The surface covered by the binder was formed by a helix carrying aromatic, sulfur-containing and acidic side chains, together with a neighboring strand, a short helical turn and nearby loops. It belonged to a polymerase nucleotidyl transferase domain-containing protein from Spirochaetota, and the sequence may represent just one domain. All structures and effects on binding were computed, and none was measured.

The target sequence was: MESANEIMNTILENKDRIKQYGVRKIGIFGSYARGEQNADSDVDLVAEFEDGAKNFDSYMELCFFLEEILHKKVDVLTPEGIDPLMKPGIEKETMYERL

The starting design, a 91-residue minibinder, was: RRLRRLYRFKRAEARIEPDEEGDRLIVRITYDGREYEVEIDIAEIRASEDSRRVMKDQLREAFREVWEALDFAVFFDVPRIVLRELRDALQ

This is the structural model for those sequences.
């Protein structure tokens, strides 16, 4: 069963393509970050876009590309879209990498 | 038959429900006292040889007309939730 570190390594192996969507930092949270994932778990990600780079196309293409390289369902949040009540918990557990 | 779902965001609410036959996903967005409605054709996506492309094209088209009426934060939250609900419906 893949670990959060293995997920992040796959992301970093594809970082040039992910940067082309305008993403400068990506984080893993949720069951993968806590080591509680199973075979059907979604990969919970936070993607931080460069200023002005986030739009419908870049977001959708990022989501599809991540599912393609990870072979898993992904749930991609952006920092400005995180529910304020959930934000402190998410930030505590998130494993980030700068691209 | 899928139950109706209500999602709340900072300045908006989104209600997402399939139609009776499960062929369409109906998304109603309430923002600043106005209501917007978009439809996603699940049956077309299921029937497609390239479902990711069809899904992307439908989502782009569905939200294109409401895009300028919503701020960026609401717009990205609603498409994210719709994408998740759509993937669940396609399983």
């Amino acid at each position: 069963m893949e670990s959060a570190n293995e997920i992040m390594n796959t992301i970093l192996e594809n970082k040039d393509r992910i940067k082309q969507y305008g993403v400068r930092k990506i984080g893993i949270f949720g069951s993968y970050a806590r080591g509680e994932q199973n075979a059907d778990s979604d990969v919970d990600l936070v993607a931080e876009f460069e200023d002005g780079a986030k739009n419908f196309d870049s977001y959708m293409e990022l989501c599809f590309f991540l599912e393609e390289i990870l072979h898993k369902k992904v749930d991609v949040l952006t920092p400005e879209g995180i529910d304020p009540l959930m934000k402190p918990g998410i930030e505590k557990e998130t494993m980030y990498e700068r691209l | 038959r899928r139950l109706r779902r209500l999602y709340r965001f900072k300045r908006a609410e989104a209600r997402i429900e399939p139609d009776e036959e499960g062929d369409r996903l109906i998304v109603r967005i309430t923002y600043d006292g106005r209501e917007y409605e978009v439809e996603i054709d699940i049956a077309e996506i299921r029937a497609s040889e390239d479902s990711r492309r069809v899904m992307k094209d439908q989502l782009r088209e569905a939200f294109r007309e409401v895009w300028e009426a919503l701020d960026f934060a609401v717009f990205f939250d609603v498409p994210r939730i719709v994408l998740r609900e759509l993937r669940d419906a396609l399983q």

This design had no reliable bound pose. Each candidate was made from the best design so far, the incumbent, and compared with it. Changes always refer to binder residues.

K56V replaced a lysine in the binder's second helix, whose contacts could not yet be assigned. The change was predicted to be harmless but of no benefit. The pose remained uncertain, and the starting design stayed the incumbent.

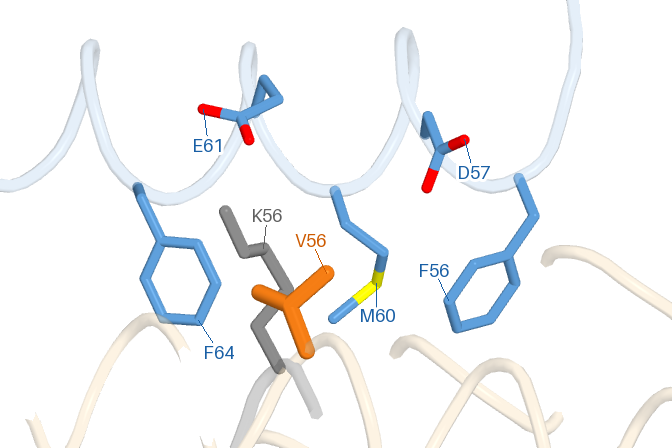
K56V is shown with target F56, D57, M60, E61 and F64, with the old side chain gray, the new one orange and target residues blue. Throughout, dashed lines are the polar contacts of just the one model drawn; the text goes by what most predictions agree on, which may be fewer bonds.

L59M/D77N altered the second and third helices, again at residues without assignable contacts. This candidate was a better predicted binder and became the incumbent. A defined pose emerged, with binder M59 against target F56 and M60, and binder N77 hydrogen-bonded to the backbone of target G81. Flexible methionine may have fitted the hydrophobic patch, while asparagine offered a hydrogen-bond donor and removed a negative charge near an acidic surface. Their contributions could not be separated.

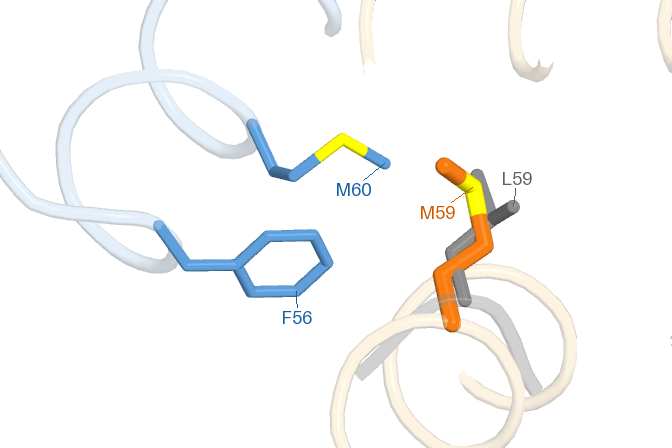
L59M is shown with target F56 and M60.

M59Y/N77D replaced the methionine lying on target F56 and M60 and the asparagine bonded to target G81. The predicted effect was negative, and the pair was dropped. The pose became uncertain again, perhaps because tyrosine was too bulky, or because aspartate could not donate a hydrogen bond.

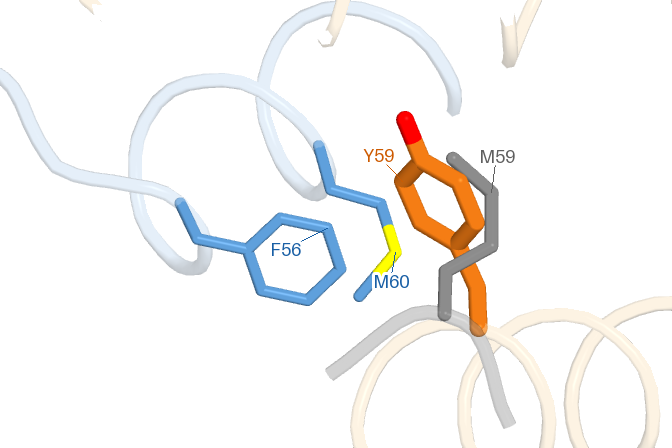
M59Y is shown with target F56 and M60.

L3V shortened a binder loop residue that made no consistent contact with the target. Predicted binding was essentially unchanged, and the incumbent stayed. Valine likewise found no lasting partner.

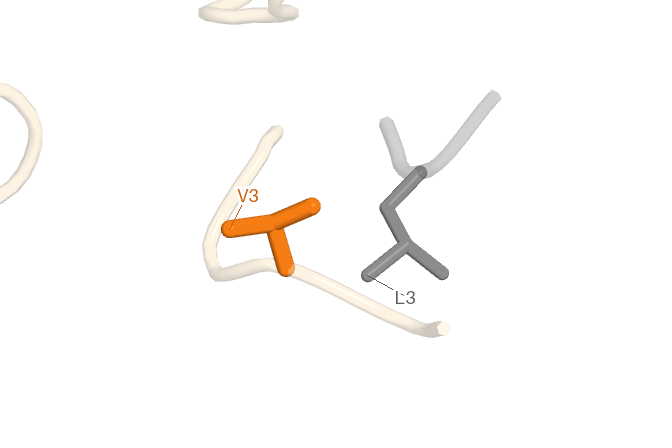
L3V is shown with the old binder laid onto the new pose and no target residue close enough to draw.

F76L/R80L changed two third-helix residues. The phenylalanine had rested on target K54, N55 and Y59, while the arginine lay against target Y59 and L77 and formed a salt bridge with target D75. The pair was predicted to weaken binding and was discarded. No dependable pose remained, plausibly because leucine supplied neither a broad ring nor a positive charge.

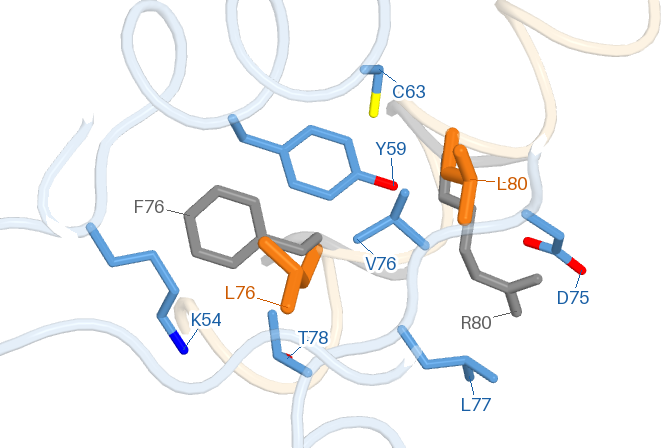
F76L/R80L is shown on the earlier design's pose with target K54, Y59, C63, D75, V76, L77 and T78.

A73L/L83A enlarged an alanine that grazed target E80 and G81 and trimmed a leucine seated on target M60 and C63. The candidate was inferior by the score and was set aside. Its pose was unresolved, which could reflect crowding at binder position 73, lost hydrophobic packing at 83, or both.

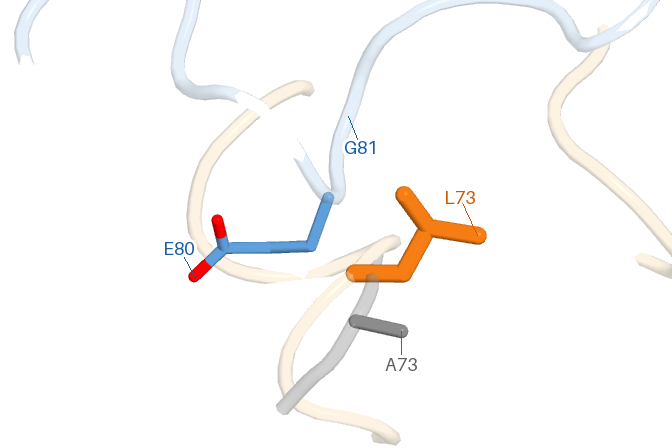
A73L is shown on the earlier design's pose with target E80 and G81.

R11G/E21G/F63L/F72E combined changes at two loop residues lacking steady contacts, a phenylalanine that brushed target F56, and another that leaned on target K54. The set was predicted to strengthen binding and was carried forward. Binder E72 kept the packing on target K54 and added a salt bridge to it, despite lying near the like charge of target E80. Binder L63 remained marginal and the glycines made no steady contact, while binder K10 gained a hydrogen bond to the backbone of target E80. The salt bridge was a plausible contributor, but no change was tested alone.

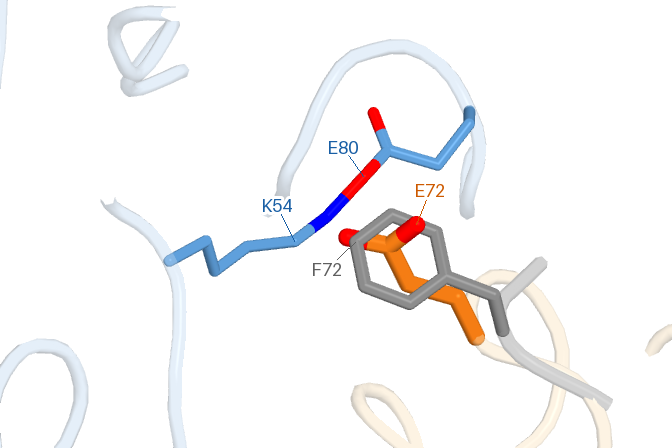
F72E is shown with target K54 and E80.

E72S/A73Q/F76M/R84N altered the third helix, where the glutamate paired with target K54, the alanine met target E80, the phenylalanine covered target K54, N55 and Y59, and the arginine bridged target D42 and D75. The combination was predicted to be harmful and was not kept. The methionine still reached target K54 and Y59, but the other new side chains made only glancing contact. Losing the salt bridges probably contributed.

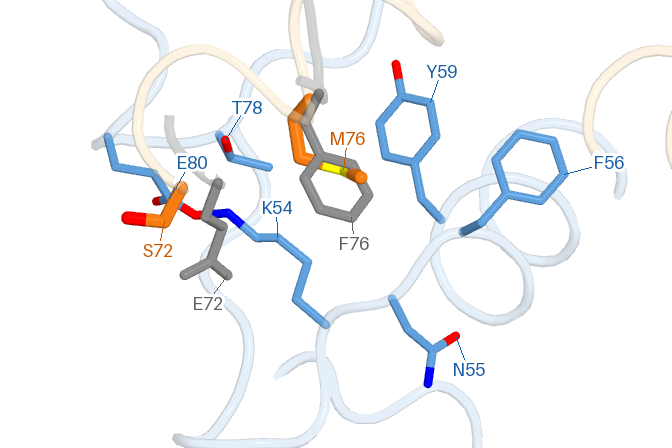
E72S and F76M are shown with target K54, N55, F56, Y59, T78 and E80.

K56R/M59F replaced a lysine that paired with target D57 and E61 and lay along target M60, plus the methionine on target F56 and M60. This was a far poorer predicted binder, and the incumbent stood. The arginine retained only target E61, while the phenylalanine kept the methionine's partners. The lost contacts or a poorly fitting ring may have mattered, though neither clearly explained so large a drop.

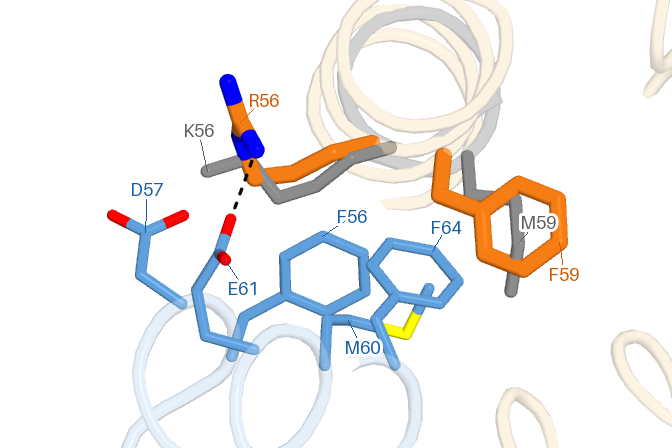
K56R/M59F is shown with target F56, D57, M60, E61 and F64.

R80I, on its own, replaced the arginine that packed against target D75 and L77 and formed a salt bridge with that aspartate. It was predicted to weaken binding and was rejected. Isoleucine touched target Y59, C63, D75 and V76, but the salt bridge vanished and packing shifted elsewhere in the interface. Hydrophobic contact apparently could not substitute for the charge pair.

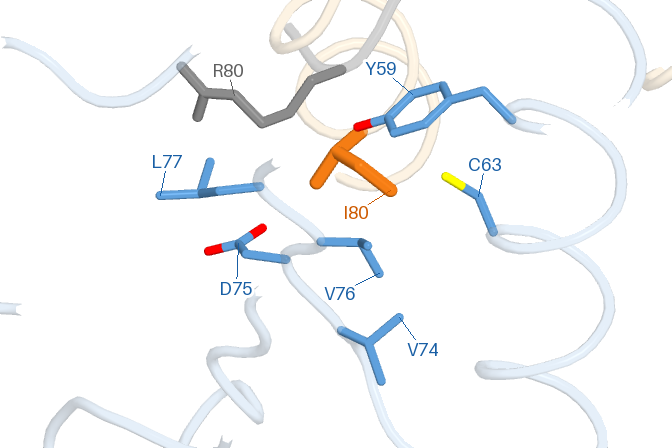
R80I is shown with target Y59, C63, V74, D75, V76 and L77.

K56L/R84M put nonpolar side chains in place of the lysine paired with target D57 and E61 and the arginine paired with target D42 and D75. The predicted effect was negative, so neither was retained. Leucine settled on target M60 and F64, and methionine scarcely reached target D75. These acidic sites seemed to prefer positive partners.

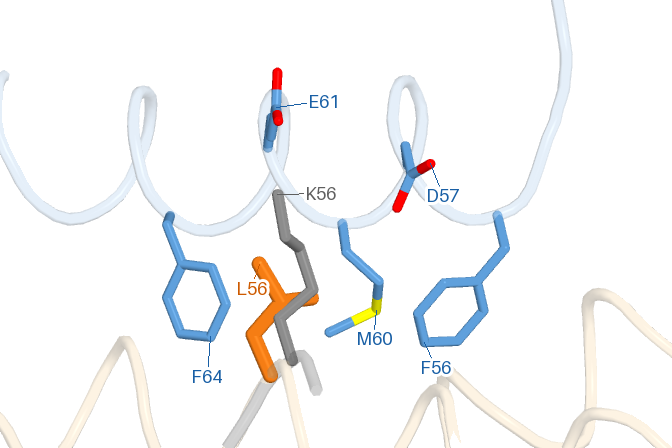
K56L is shown with target F56, D57, M60, E61 and F64.

R52M/R80L replaced a second-helix arginine that rested on target F64 and paired with target E68, along with the arginine at target D75 and L77. The candidate was far inferior by the score and was dropped. It had no reliable pose, possibly because each contacting helix had lost a charged anchor.

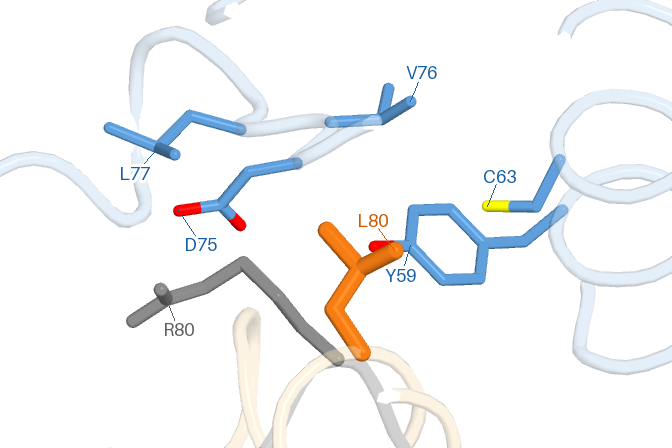
R80L is shown on the earlier design's pose with target Y59, C63, D75, V76 and L77.

R52E/L63F/E72R/A73Q reversed the charges facing target E68 and K54, and enlarged the leucine near target F56 and the alanine on target E80. Binding was predicted to weaken greatly, and the incumbent remained. The pose could no longer be placed with confidence. Both reversals would have turned attraction into repulsion, although the bulkier residues may have shared the blame.

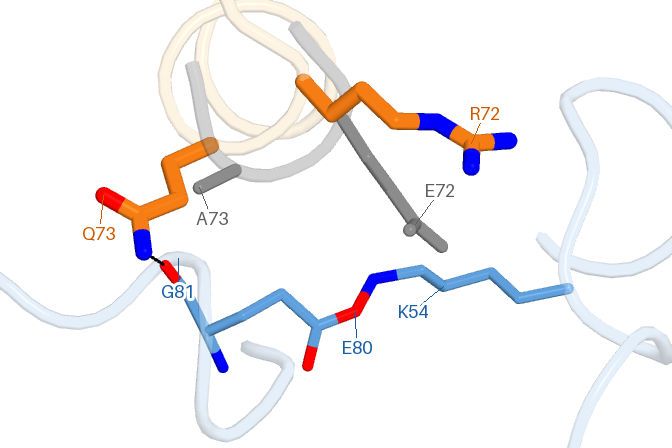
E72R and A73Q are shown with target K54, E80 and G81.

I40V/F75Y shortened a binder strand residue with no steady target contact and added a hydroxyl to a phenylalanine resting on target F56. The pair was predicted to be helpful and was adopted. Valine stayed out of contact, and tyrosine only brushed target F56, against which binder L63 now packed. These small shifts did not explain the gain.

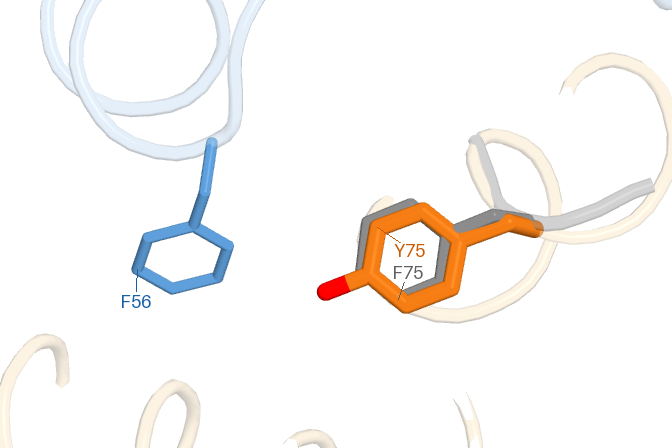
F75Y is shown with target F56.

E72Q/R80Q neutralized the glutamate paired with target K54 and the arginine that bridged target D75 and lay on target V76 and L77. The predicted effect was strongly negative, and the candidate was discarded. Binder Q72 still touched target K54, but binder Q80 hardly engaged the strand. Both salt bridges were gone, as was that between binder K56 and target D57, suggesting that polarity without charge was insufficient.

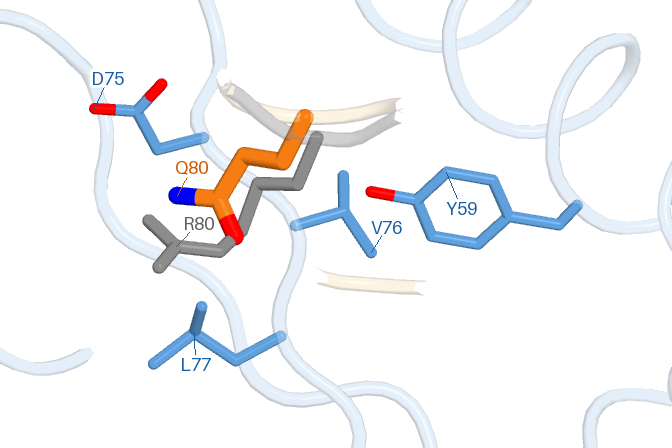
R80Q is shown with target Y59, D75, V76 and L77.

P79V replaced a third-helix proline that sat against target Y59. It was predicted to strengthen binding and produced a new incumbent. Valine contacted both target F56 and Y59, and binder F76 also reached target F56. Fuller coverage of these rings, perhaps with a more regular helix, appeared to outweigh the losses: binder K10's hydrogen bond, binder L63's packing and binder R84's salt bridge to target D42.

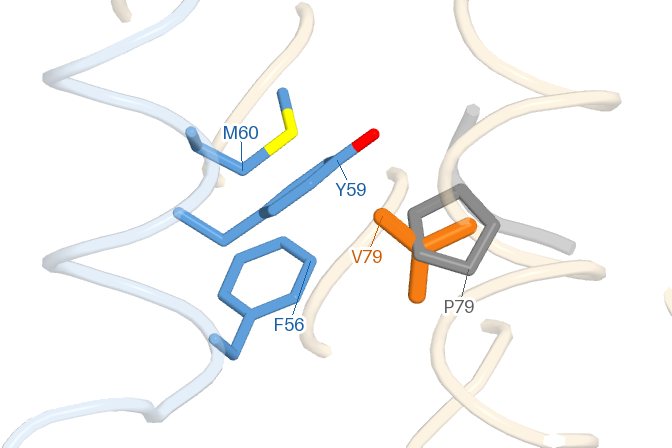
P79V is shown with target F56, Y59 and M60.

R87I replaced a third-helix arginine that packed and paired with target E67. The change was predicted to be harmless, with no clear gain, so the incumbent kept its arginine. Isoleucine lay against target K73 instead, suggesting that this salt bridge was replaceable.

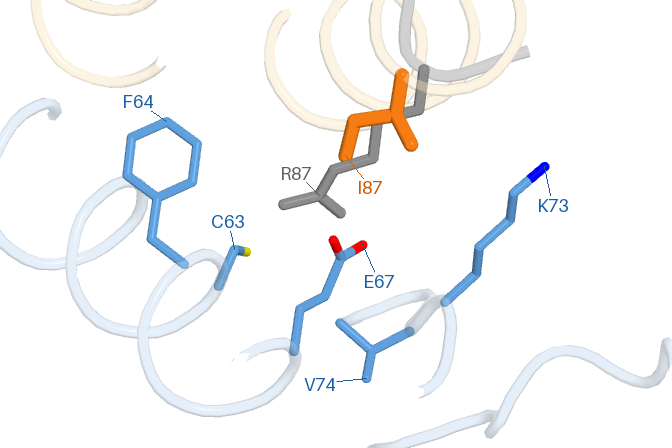
R87I is shown with target C63, F64, E67, K73 and V74.

V79K exchanged the valine on target F56 and Y59 for a long, charged side chain. The result was a much poorer predicted binder and was not kept. Lysine retained only target Y59, and binder K56 lost its packing on target D57, M60 and E61. A charge on this hydrophobic patch probably disturbed the fit of both helices.

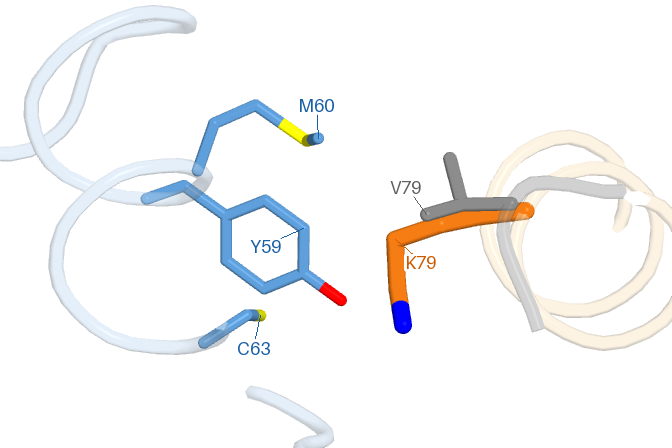
V79K is shown with target Y59, M60 and C63, with the old binder laid onto the new pose.

K56G/R60H/Y75R/R87Q changed the lysine stretched across the target helix to D57 and E61, an arginine touching target F56 and paired with target D57, the tyrosine skimming target F56, and the arginine at target E67. The set was inferior by the score and was rejected. Glycine made little contact, histidine kept only target F56, the new arginine found no steady partner, and glutamine hydrogen-bonded to target E67. Lost charge pairing with target D57 and E61 was a likely cause.

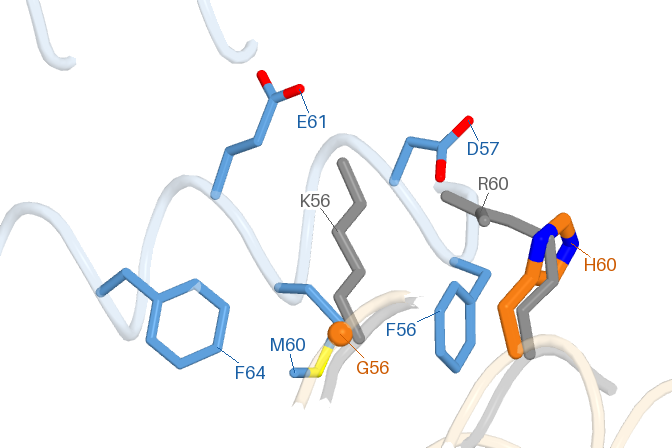
K56G and R60H are shown with target F56, D57, M60, E61 and F64.

The best design overall was the incumbent established by P79V, carrying R11G/E21G/I40V/L59M/F63L/F72E/F75Y/D77N/P79V. It was a far better predicted binder than the start, with a confidently modelled interface.

Its sequence was: RRLRRLYRFKGAEARIEPDEGGDRLIVRITYDGREYEVEVDIAEIRASEDSRRVMKDQMREALREVWEALDEAVYFNVVRIVLRELRDALQ

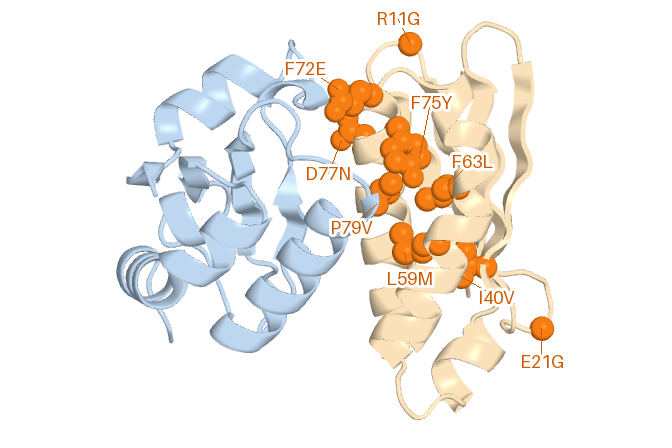
The final complex is shown with the target pale blue, the binder pale orange and side chains differing from the start as orange spheres.

The predictions favored two binder helices covering a hydrophobic center ringed by complementary charges. The center, target F56, Y59, M60 and C63, was best served by methionine at binder position 59, phenylalanine at 76, valine at 79 and leucine at 83. Around it, binder R52 paired with target E68, binder K56 and R60 with the target's D57/E61 patch, binder R80 and R84 with target D75, and binder E72 with target K54. A small alanine at binder 73 and a hydrogen-bonding asparagine at 77 suited target E80 and G81.

Single changes gave the firmest guidance: the predictions favored arginine over isoleucine at binder 80 and valine over proline or lysine at 79, while 87 tolerated losing its charge. Combined changes argued more tentatively against aromatic rings at binder 59, added bulk at 73, smaller side chains at 76 and 83, and neutralizing or reversing the other charges around the center.